# Substitutions in a minibinder against DNA polymerase IV

A serine at the start of a helix offers both its hydroxyl and its backbone for hydrogen bonding, right beside a stretch of hydrophobic surface. It belongs to our target, the UmuC domain of DNA polymerase IV from Legionella pneumophila subsp. pneumophila.

Target sequence: IIHIDMDCFYAAIEMRDFPELANKPIAVGGDAKRRGVIATCNYAARQFGIRSAMPTAHALKLCRELILRPVRMDVYQKESQYIRSLLTEYTDLIEPLSLDEAYLDVTESTQCQGSATWIAEEIRARIYQARQLTASAGIAPNKSLAKIASDWHKPNGQMVIRPEDVSAFVLDLPVRKLFGVG

Starting binder, 91 residues: ETFHDREPRRIFRMNPVQQKLFMFFSLFLMAVRNRDFGFALLTFRFFERMERRIRTRGERDMYDRFLPLMRRVMRRHPREFARARRRAAAQ

Folding the sequences together gives this model.
């Protein structure tokens, strides 16, 4: 199982499309006056403690310089559609979880000599080359571990949990990693 | 009182044994939700083994609270967990 997860998806698209935002704390979300929440934010904003699902009003109190970007759902959906079409080249067994993440079952795939790790590396490289967006991946024997692994080397990284390493990984897993997987 | 149900900072008040109990319980629920029943069984067995590490009332209370919840979930998926047990025994 491969779990593919786009890095800060909405915020990354905004920084790609508006390069002047790249070095500033930004978030994509709803208006604070309308009880909006943060959909996603970049790493500069995360340093202030801003997180997805946080009320926008609270995020603005944590960071006065925060640049709030309106949600451009049509743009994000188009990017998601491109990414999903790319994933179909590797397997028919795709479970989309949201616009920015999916599970792939590549057990039957012959691409990349049947290497799930190589498939994940190629997918991430192709996404970056075509769309100028980064992704992270987790490769594991099951969906639960693949999702945890995809967060391990975020952003722009991947992690493999092999079957023989599962017990040791679980026994040493710090509880704080569960909150990041969500 | 343990505060293990909502906030990351509440985890800092749990001792290492309580953190492991909470972690295995959480992984078990995640595994069942994802229908990863082999992994669910593994995390349940790790949870049970933690009983040997219990030393305090708080640790015992958490163990006694979570264990029957996991067993109830397992009873709701009897064929899936029976298959998982057979696969574990074959290895």
């Amino acid at each position: 199982i491969i779990h593919i997860d786009m890095d800060c998806f909405y915020a990354a698209i905004e920084m790609r499309d508006f390069p002047e935002l790249a070095n500033k704390p930004i978030a994509v979300g709803g208006d604070a006056k309308r009880r909006g929440v943060i959909a996603t934010c970049n790493y500069a904003a995360r340093q202030f403690g801003i997180r997805s699902a946080m009320p926008t009003a609270h995020a603005l109190k944590l960071c006065r310089e925060l640049i709030l970007r309106p949600v451009r759902m049509d743009v994000y959906q188009k990017e998601s559609q491109y990414i999903r079409s790319l994933l179909t080249e590797y397997t028919d067994l795709i479970e989309p979880l949201s616009l920015d993440e999916a599970y792939l079952d590549v057990t039957e795939s012959t691409q990349c000599q049947g290497s799930a790790t190589w498939i994940a590396e190629e997918i991430r490289a192709r996404i970056y080359q075509a769309r100028q967006l980064t992704a992270s991946a987790g490769i594991a024997p099951n969906k639960s571990l693949a999702k945890i692994a995809s967060d391990w080397h975020k952003p722009n990284g991947q992690m493999v949990i092999r079957p023989e390493d599962v017990s040791a990984f679980v026994l040493d897993l710090p509880v704080r990693k569960l909150f990041g997987v969500g | 009182e343990t505060f293990h149900d909502r906030e990351p900072r509440r985890i800092f008040r749990m001792n290492p044994v309580q953190q492991k109990l909470f972690m295995f319980f959480s992984l078990f629920l995640m595994a069942v939700r994802n229908r990863d029943f082999g992994f669910a069984l593994l995390t349940f067995r790790f949870f049970e083994r933690m009983e040997r590490r219990i030393r305090t009332r708080g640790e015992r209370d958490m163990y006694d609270r979570f264990l029957p919840l996991m067993r109830r979930v397992m009873r709701r998926h009897p064929r899936e967990f029976a298959r998982a047990r057979r696969r574990a025994a074959a290895q």

The structures and binding effects described here, however plausible, are computed predictions and not measurements.

That serine is target S144. Below, target residues are always marked as such, and all others are the binder's. Each step modifies the baseline, meaning the best design so far.

## Step 1: K to L at position 20, D to G at position 36

K20 hydrogen-bonds to the backbone of target L171. D36, in a loop, bonds to target S144 and the backbone of target K143 and S144. The variant looks like a far worse binder in the prediction and is dropped. No reliable pose emerges. Neither new side chain can form those bonds, so either substitution could be responsible.

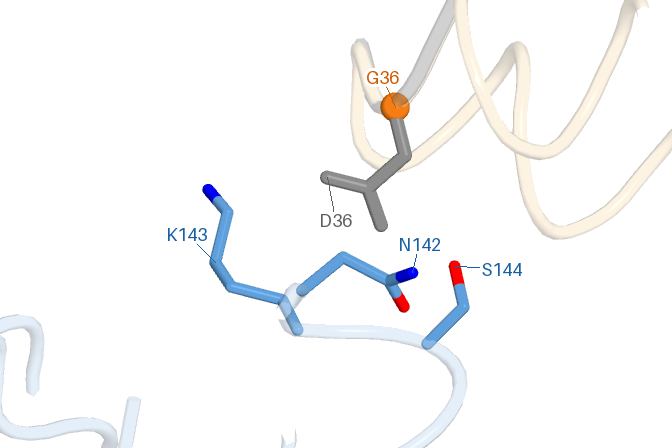
D to G at position 36, overlaid on the baseline pose, with old side chain gray, new orange, and target N142, K143 and S144 blue. Throughout, dashed lines are the polar contacts of just the one model drawn; some don't hold up in repeat predictions, and the text doesn't count them.

## Step 2: P to I at position 8, I to K at position 11

Both helix 1 residues touch target F179, and I11 also meets target V175. Predicted affinity holds steady, so the baseline stays. The pose shifts and neither new residue keeps a consistent contact, suggesting that the original contacts are dispensable here.

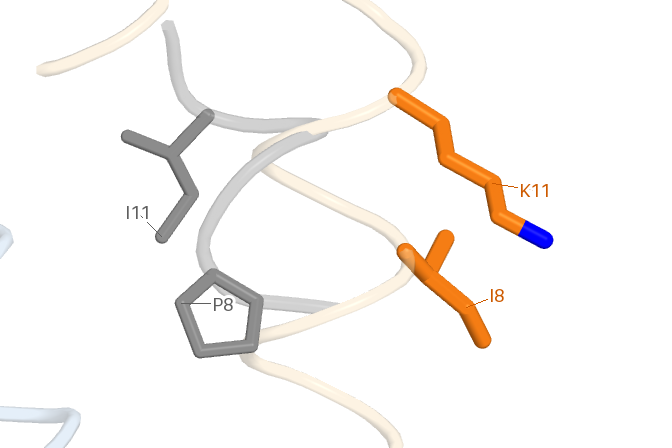
P to I at position 8 and I to K at position 11, with the old binder overlaid on the new pose.

## Step 3: A to N at position 31, D to N at position 36

A31, in helix 2, grazes target S144, the serine that D36 hydrogen-bonds to. I read the pair as a large loss for predicted binding, and it is not kept. The binder cannot be placed with confidence. Crowding at 31 or lost charge at 36 could explain this.

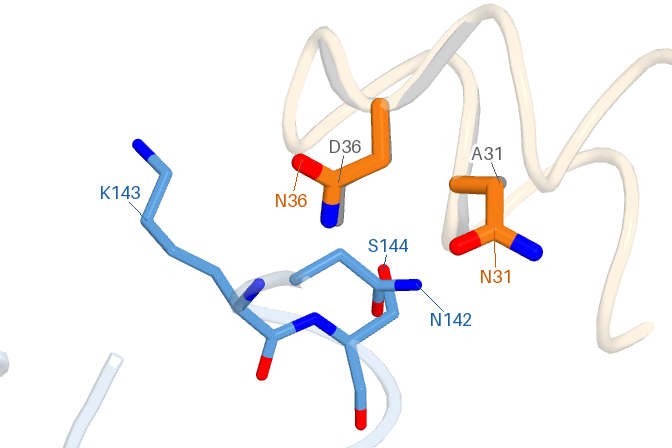
A to N at position 31 and D to N at position 36, overlaid on the baseline pose near target N142, K143 and S144.

## Step 4: F to Q at position 39

F39, in helix 3, rests against target N142, S144, L145 and V170. Glutamine is predicted to strongly disfavor binding, so F39 stays. No dependable pose results, probably because a polar amide cannot replace a ring against leucine and valine.

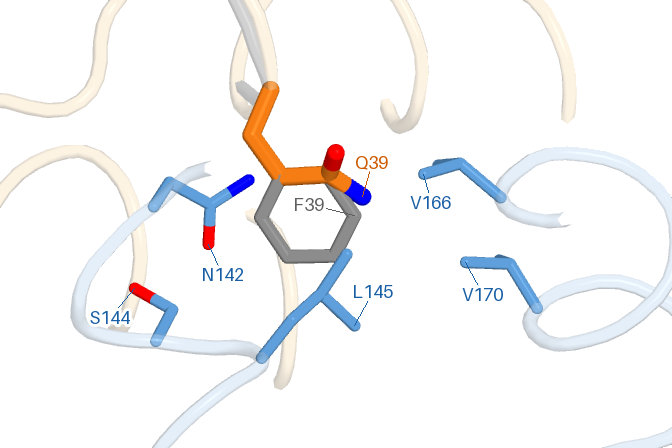
F to Q at position 39, overlaid on the baseline pose near target L145, V166 and V170.

## Step 5: F to D at position 12, D to E at position 36

F12, in helix 1, has no stable target contact, while D36 engages target N142, K143 and S144. With both substitutions, engagement is expected to be enhanced, and this becomes the baseline. The pose shifts. E36 retains the hydrogen bonds and adds packing against target K143, while D12 finds no steady partner. Glutamate's extra methylene may seat the same charge more comfortably, but neither substitution is tested alone.

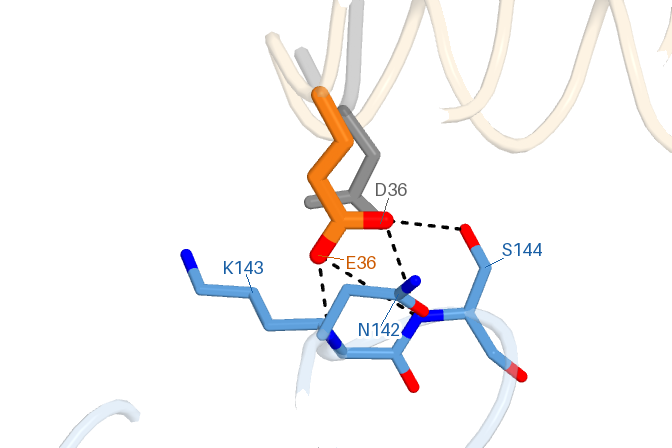
D to E at position 36, with target N142, K143 and S144.

## Step 6: P to E at position 8

In the shifted pose, P8 has no lasting target contact. With glutamate, computed affinity climbs, and the substitution is carried forward. E8 brushes target R176 and F179, and I11 gains contact with that arginine. Removing proline may regularize helix 1, and an acid may suit the nearby positive charge.

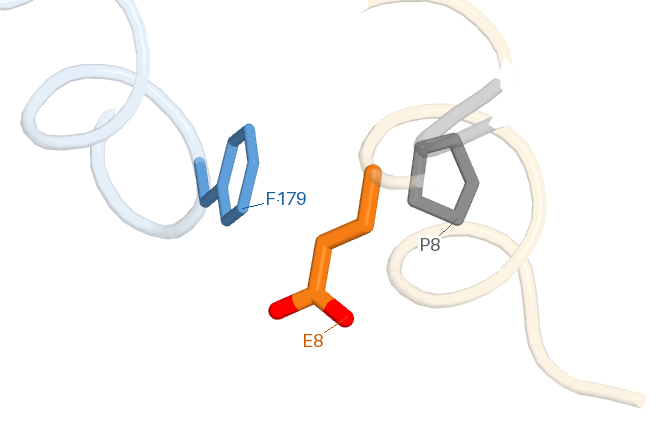
P to E at position 8, with target F179.

## Step 7: L to W at position 27

L27, in helix 2, lies against target L173 and L178. The modelled variant looks like a much worse binder, so leucine remains. W27 keeps both contacts and adds target S144, L145, I148 and V170. Touching more need not mean fitting better: the indole is probably too bulky for this space.

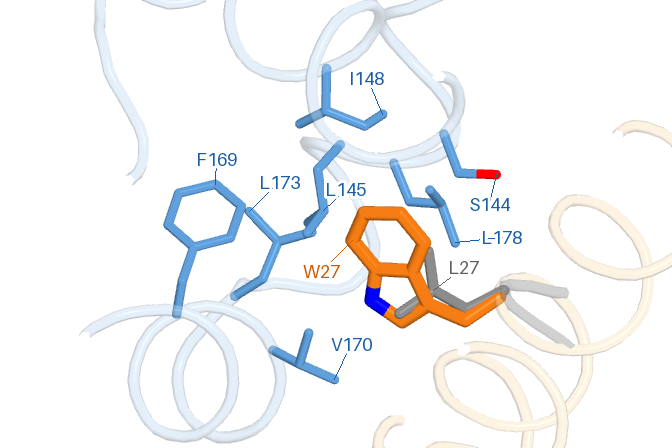
L to W at position 27, with target L145, I148, L173 and L178.

## Step 8: H to R at position 4

H4, in helix 1, only skims target F179. Predicted affinity is about level, leaving the baseline unchanged. R4 leans on that ring but also approaches target R51, so charge repulsion may cancel the added packing.

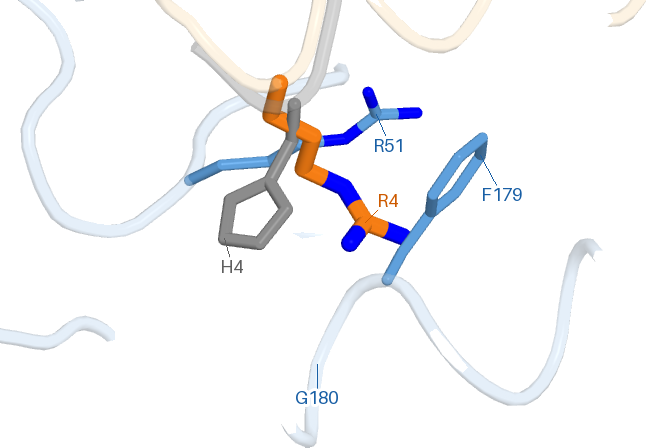
H to R at position 4, with target R51, F179 and G180.

## Step 9: F to M at position 24, F to L at position 46

F24, in helix 2, meets target V170, and F46, in helix 3, covers target S167, V170 and L171. I see a loss for predicted binding, and both phenylalanines stay. M24 merely grazes target L171, L46 loses target S167, and neighboring contacts rearrange. Broad rings may cover this patch better, though the two effects cannot be separated.

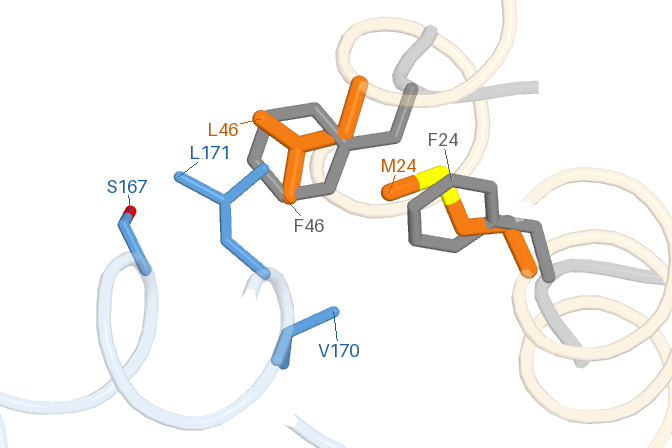
F to M at position 24 and F to L at position 46, with target S167, V170 and L171.

## Step 10: T to I at position 2, F to M at position 46

T2, near the binder's N terminus, touches target M54, while F46 covers target S167, V170 and L171. Together the substitutions disfavor modelled binding and are set aside. I2 only brushes target F179, and M46 keeps the ring's partners. The cost could lie in the lost threonine contact or in methionine's flexibility.

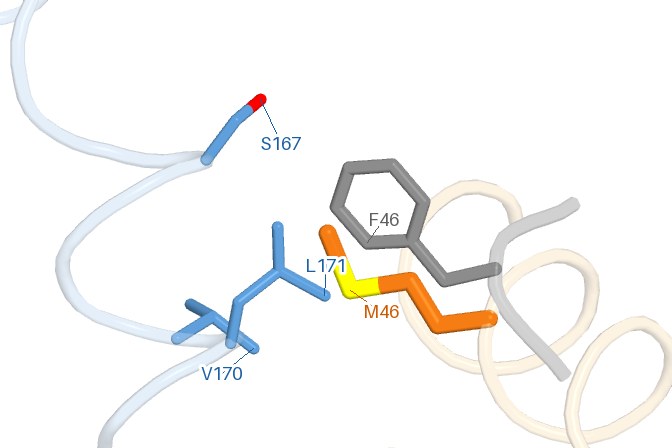
F to M at position 46, with target S167, V170 and L171.

## Step 11: E to D at position 1, K to A at position 20

E1 has no regular partner, whereas K20 bonds to the backbone of target L171. Engagement is predicted to be severely impaired, so the baseline stands. Neither new residue holds a contact, and target R176 loses both its packing with I11 and a salt bridge that D12 makes in the baseline. The missing lysine bond is the likelier cause, although it is not isolated.

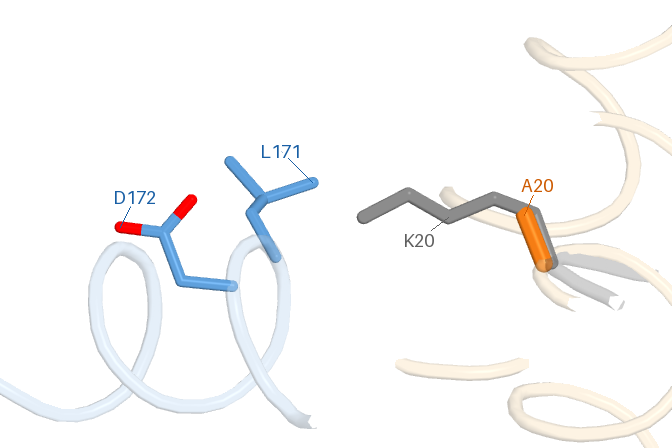
K to A at position 20, with target L171 and D172.

## Step 12: M to F at position 23

M23, in helix 2, nestles against target L173 and V175. With phenylalanine, computed affinity falls sharply, and methionine is retained. F23 additionally reaches target V170 and L178, but I11, F24 and L27 lose existing contacts. The rigid ring seems to displace its neighbors where methionine can bend to fit.

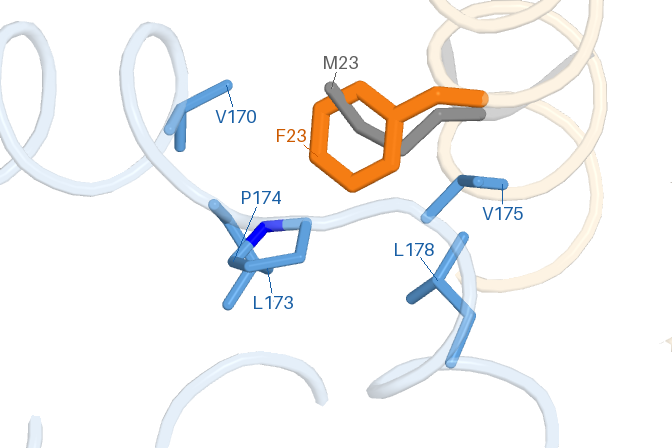
M to F at position 23, with target V170, L173, V175 and L178.

## Step 13: E to K at position 7, N to S at position 34

E7, in helix 1, grazes target F179. N34, in helix 2, touches target K143 and hydrogen-bonds to target S144. This variant looks like a worse binder in the prediction and is discarded. K7 settles against target F179, but S34 loses the hydrogen bond. Serine may be too short, though the lysine could also contribute.

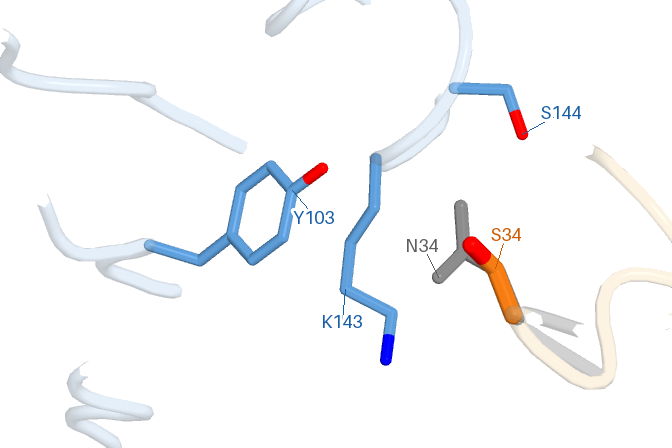
N to S at position 34, with target Y103, K143 and S144.

## Step 14: E to I at position 7

E7 still makes only glancing contact with target F179. Predicted affinity improves, and isoleucine joins the baseline. I7 and S26 now press against that ring as I11 leaves it, and F39 gains target V166. A hydrophobic side chain plausibly suits the aromatic surface better than a carboxylate does.

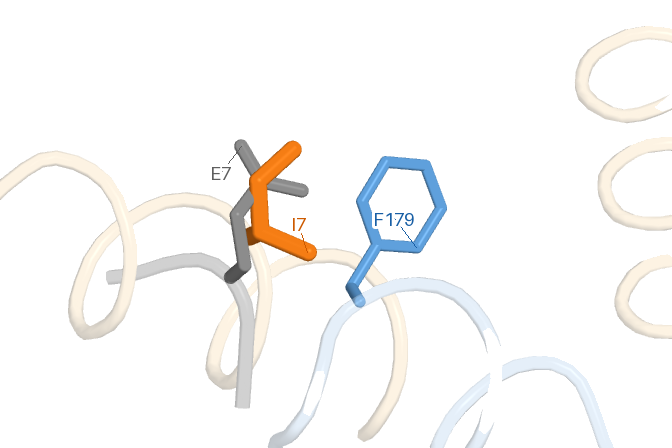
E to I at position 7, with target F179.

## Step 15: E to D at position 8, F to R at position 39

E8 now touches target V181, and F39 sits among target N142, S144, L145, V166 and V170. I count this as a large predicted loss, and neither substitution is kept. No trustworthy pose appears. Placing a charge in that hydrophobic pocket is the probable cause, with the role of D8 unresolved.

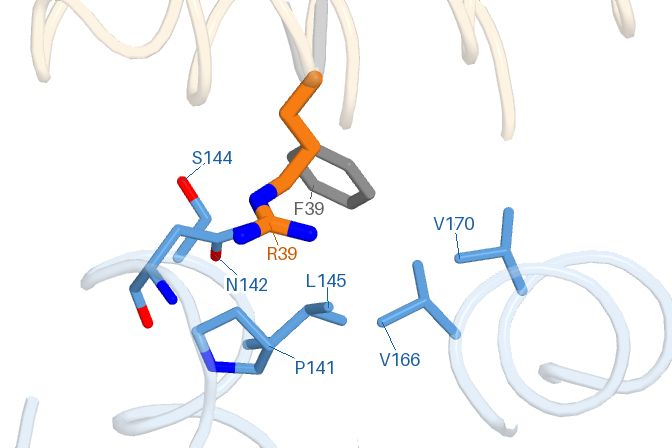
F to R at position 39, overlaid on the baseline pose near target L145, V166 and V170.

## Step 16: A to L at position 31

A31 lies just within reach of target S144. Leucine strongly disfavors computed binding, so alanine stays. L31 only skims target N142 and S144, while E8, M30 and N34 lose packing contacts. A larger residue may prop the surfaces apart, which would also fit step 3.

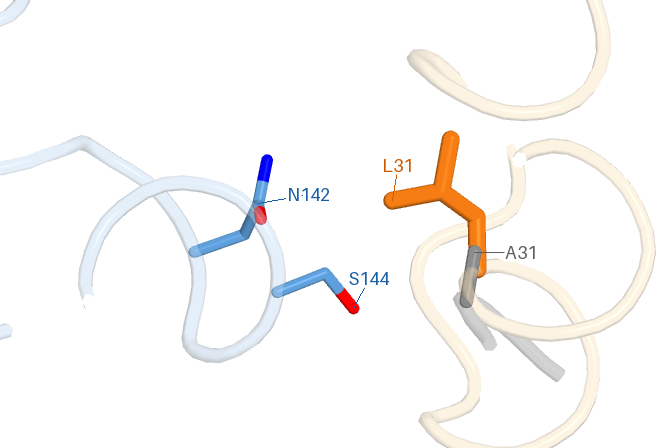
A to L at position 31, with target N142 and S144.

## Step 17: F to N at position 39

F39 occupies the pocket lined by target L145, V166 and V170. With asparagine, engagement is expected to be badly impaired, and the baseline is unchanged. As with glutamine and arginine, no convincing pose forms, suggesting that the pocket needs nonpolar bulk.

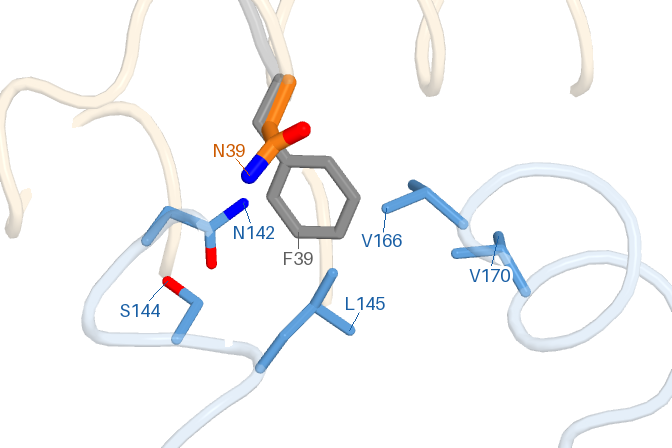
F to N at position 39, overlaid on the baseline pose near target L145, V166 and V170.

## Step 18: T to V at position 43

T43, in helix 3, has no persistent target contact. With valine, predicted affinity is preserved, and the baseline keeps threonine. V43 just reaches target V170, presumably too lightly to matter.

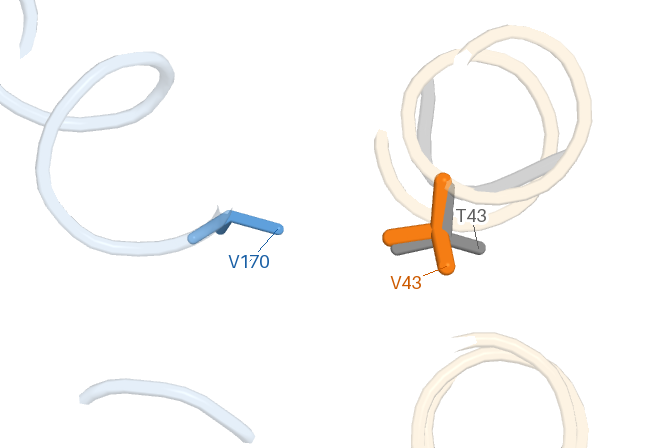
T to V at position 43, with target V170.

## The resulting design

The best design overall: ETFHDRIERRIDRMNPVQQKLFMFFSLFLMAVRNREFGFALLTFRFFERMERRIRTRGERDMYDRFLPLMRRVMRRHPREFARARRRAAAQ

It carries E to I at position 7, P to E at position 8, F to D at position 12 and D to E at position 36. It is predicted to bind far better than the start, with a confidently modelled interface.

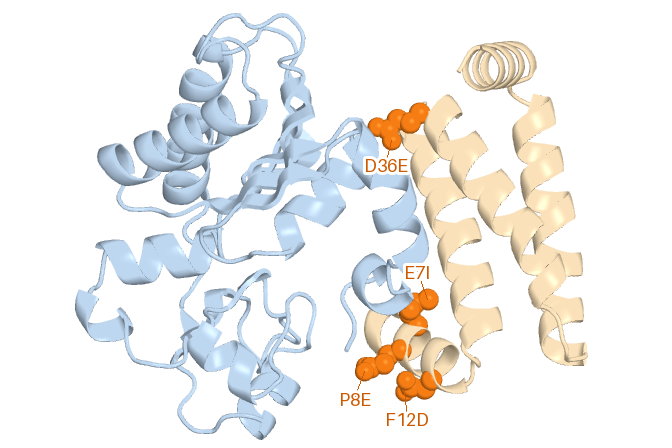
The final complex, with the target pale blue, the binder pale orange and the substituted side chains as orange spheres.

## What this target wants

The predictions favor a hydrophobic center with closely matched side chains. That means F39 against target L145, V166 and V170, rings at 24 and 46 near target V170, flexible M23 against target L173 and V175, and medium-sized L27 against target L178.

Around that center, they favor glutamate at 36 and asparagine at 34 bonding to target S144, and lysine at 20 reaching the backbone of target L171, although this evidence comes from paired substitutions. On helix 1, they favor isoleucine at 7 against target F179 and glutamate over proline at 8. D12 pairs with target R176, but its separate value is untested.

They argue against polar or charged residues at 39, extra bulk at 23, 27 or 31, and side chains that give up the hydrogen bonds at 20, 34 or 36.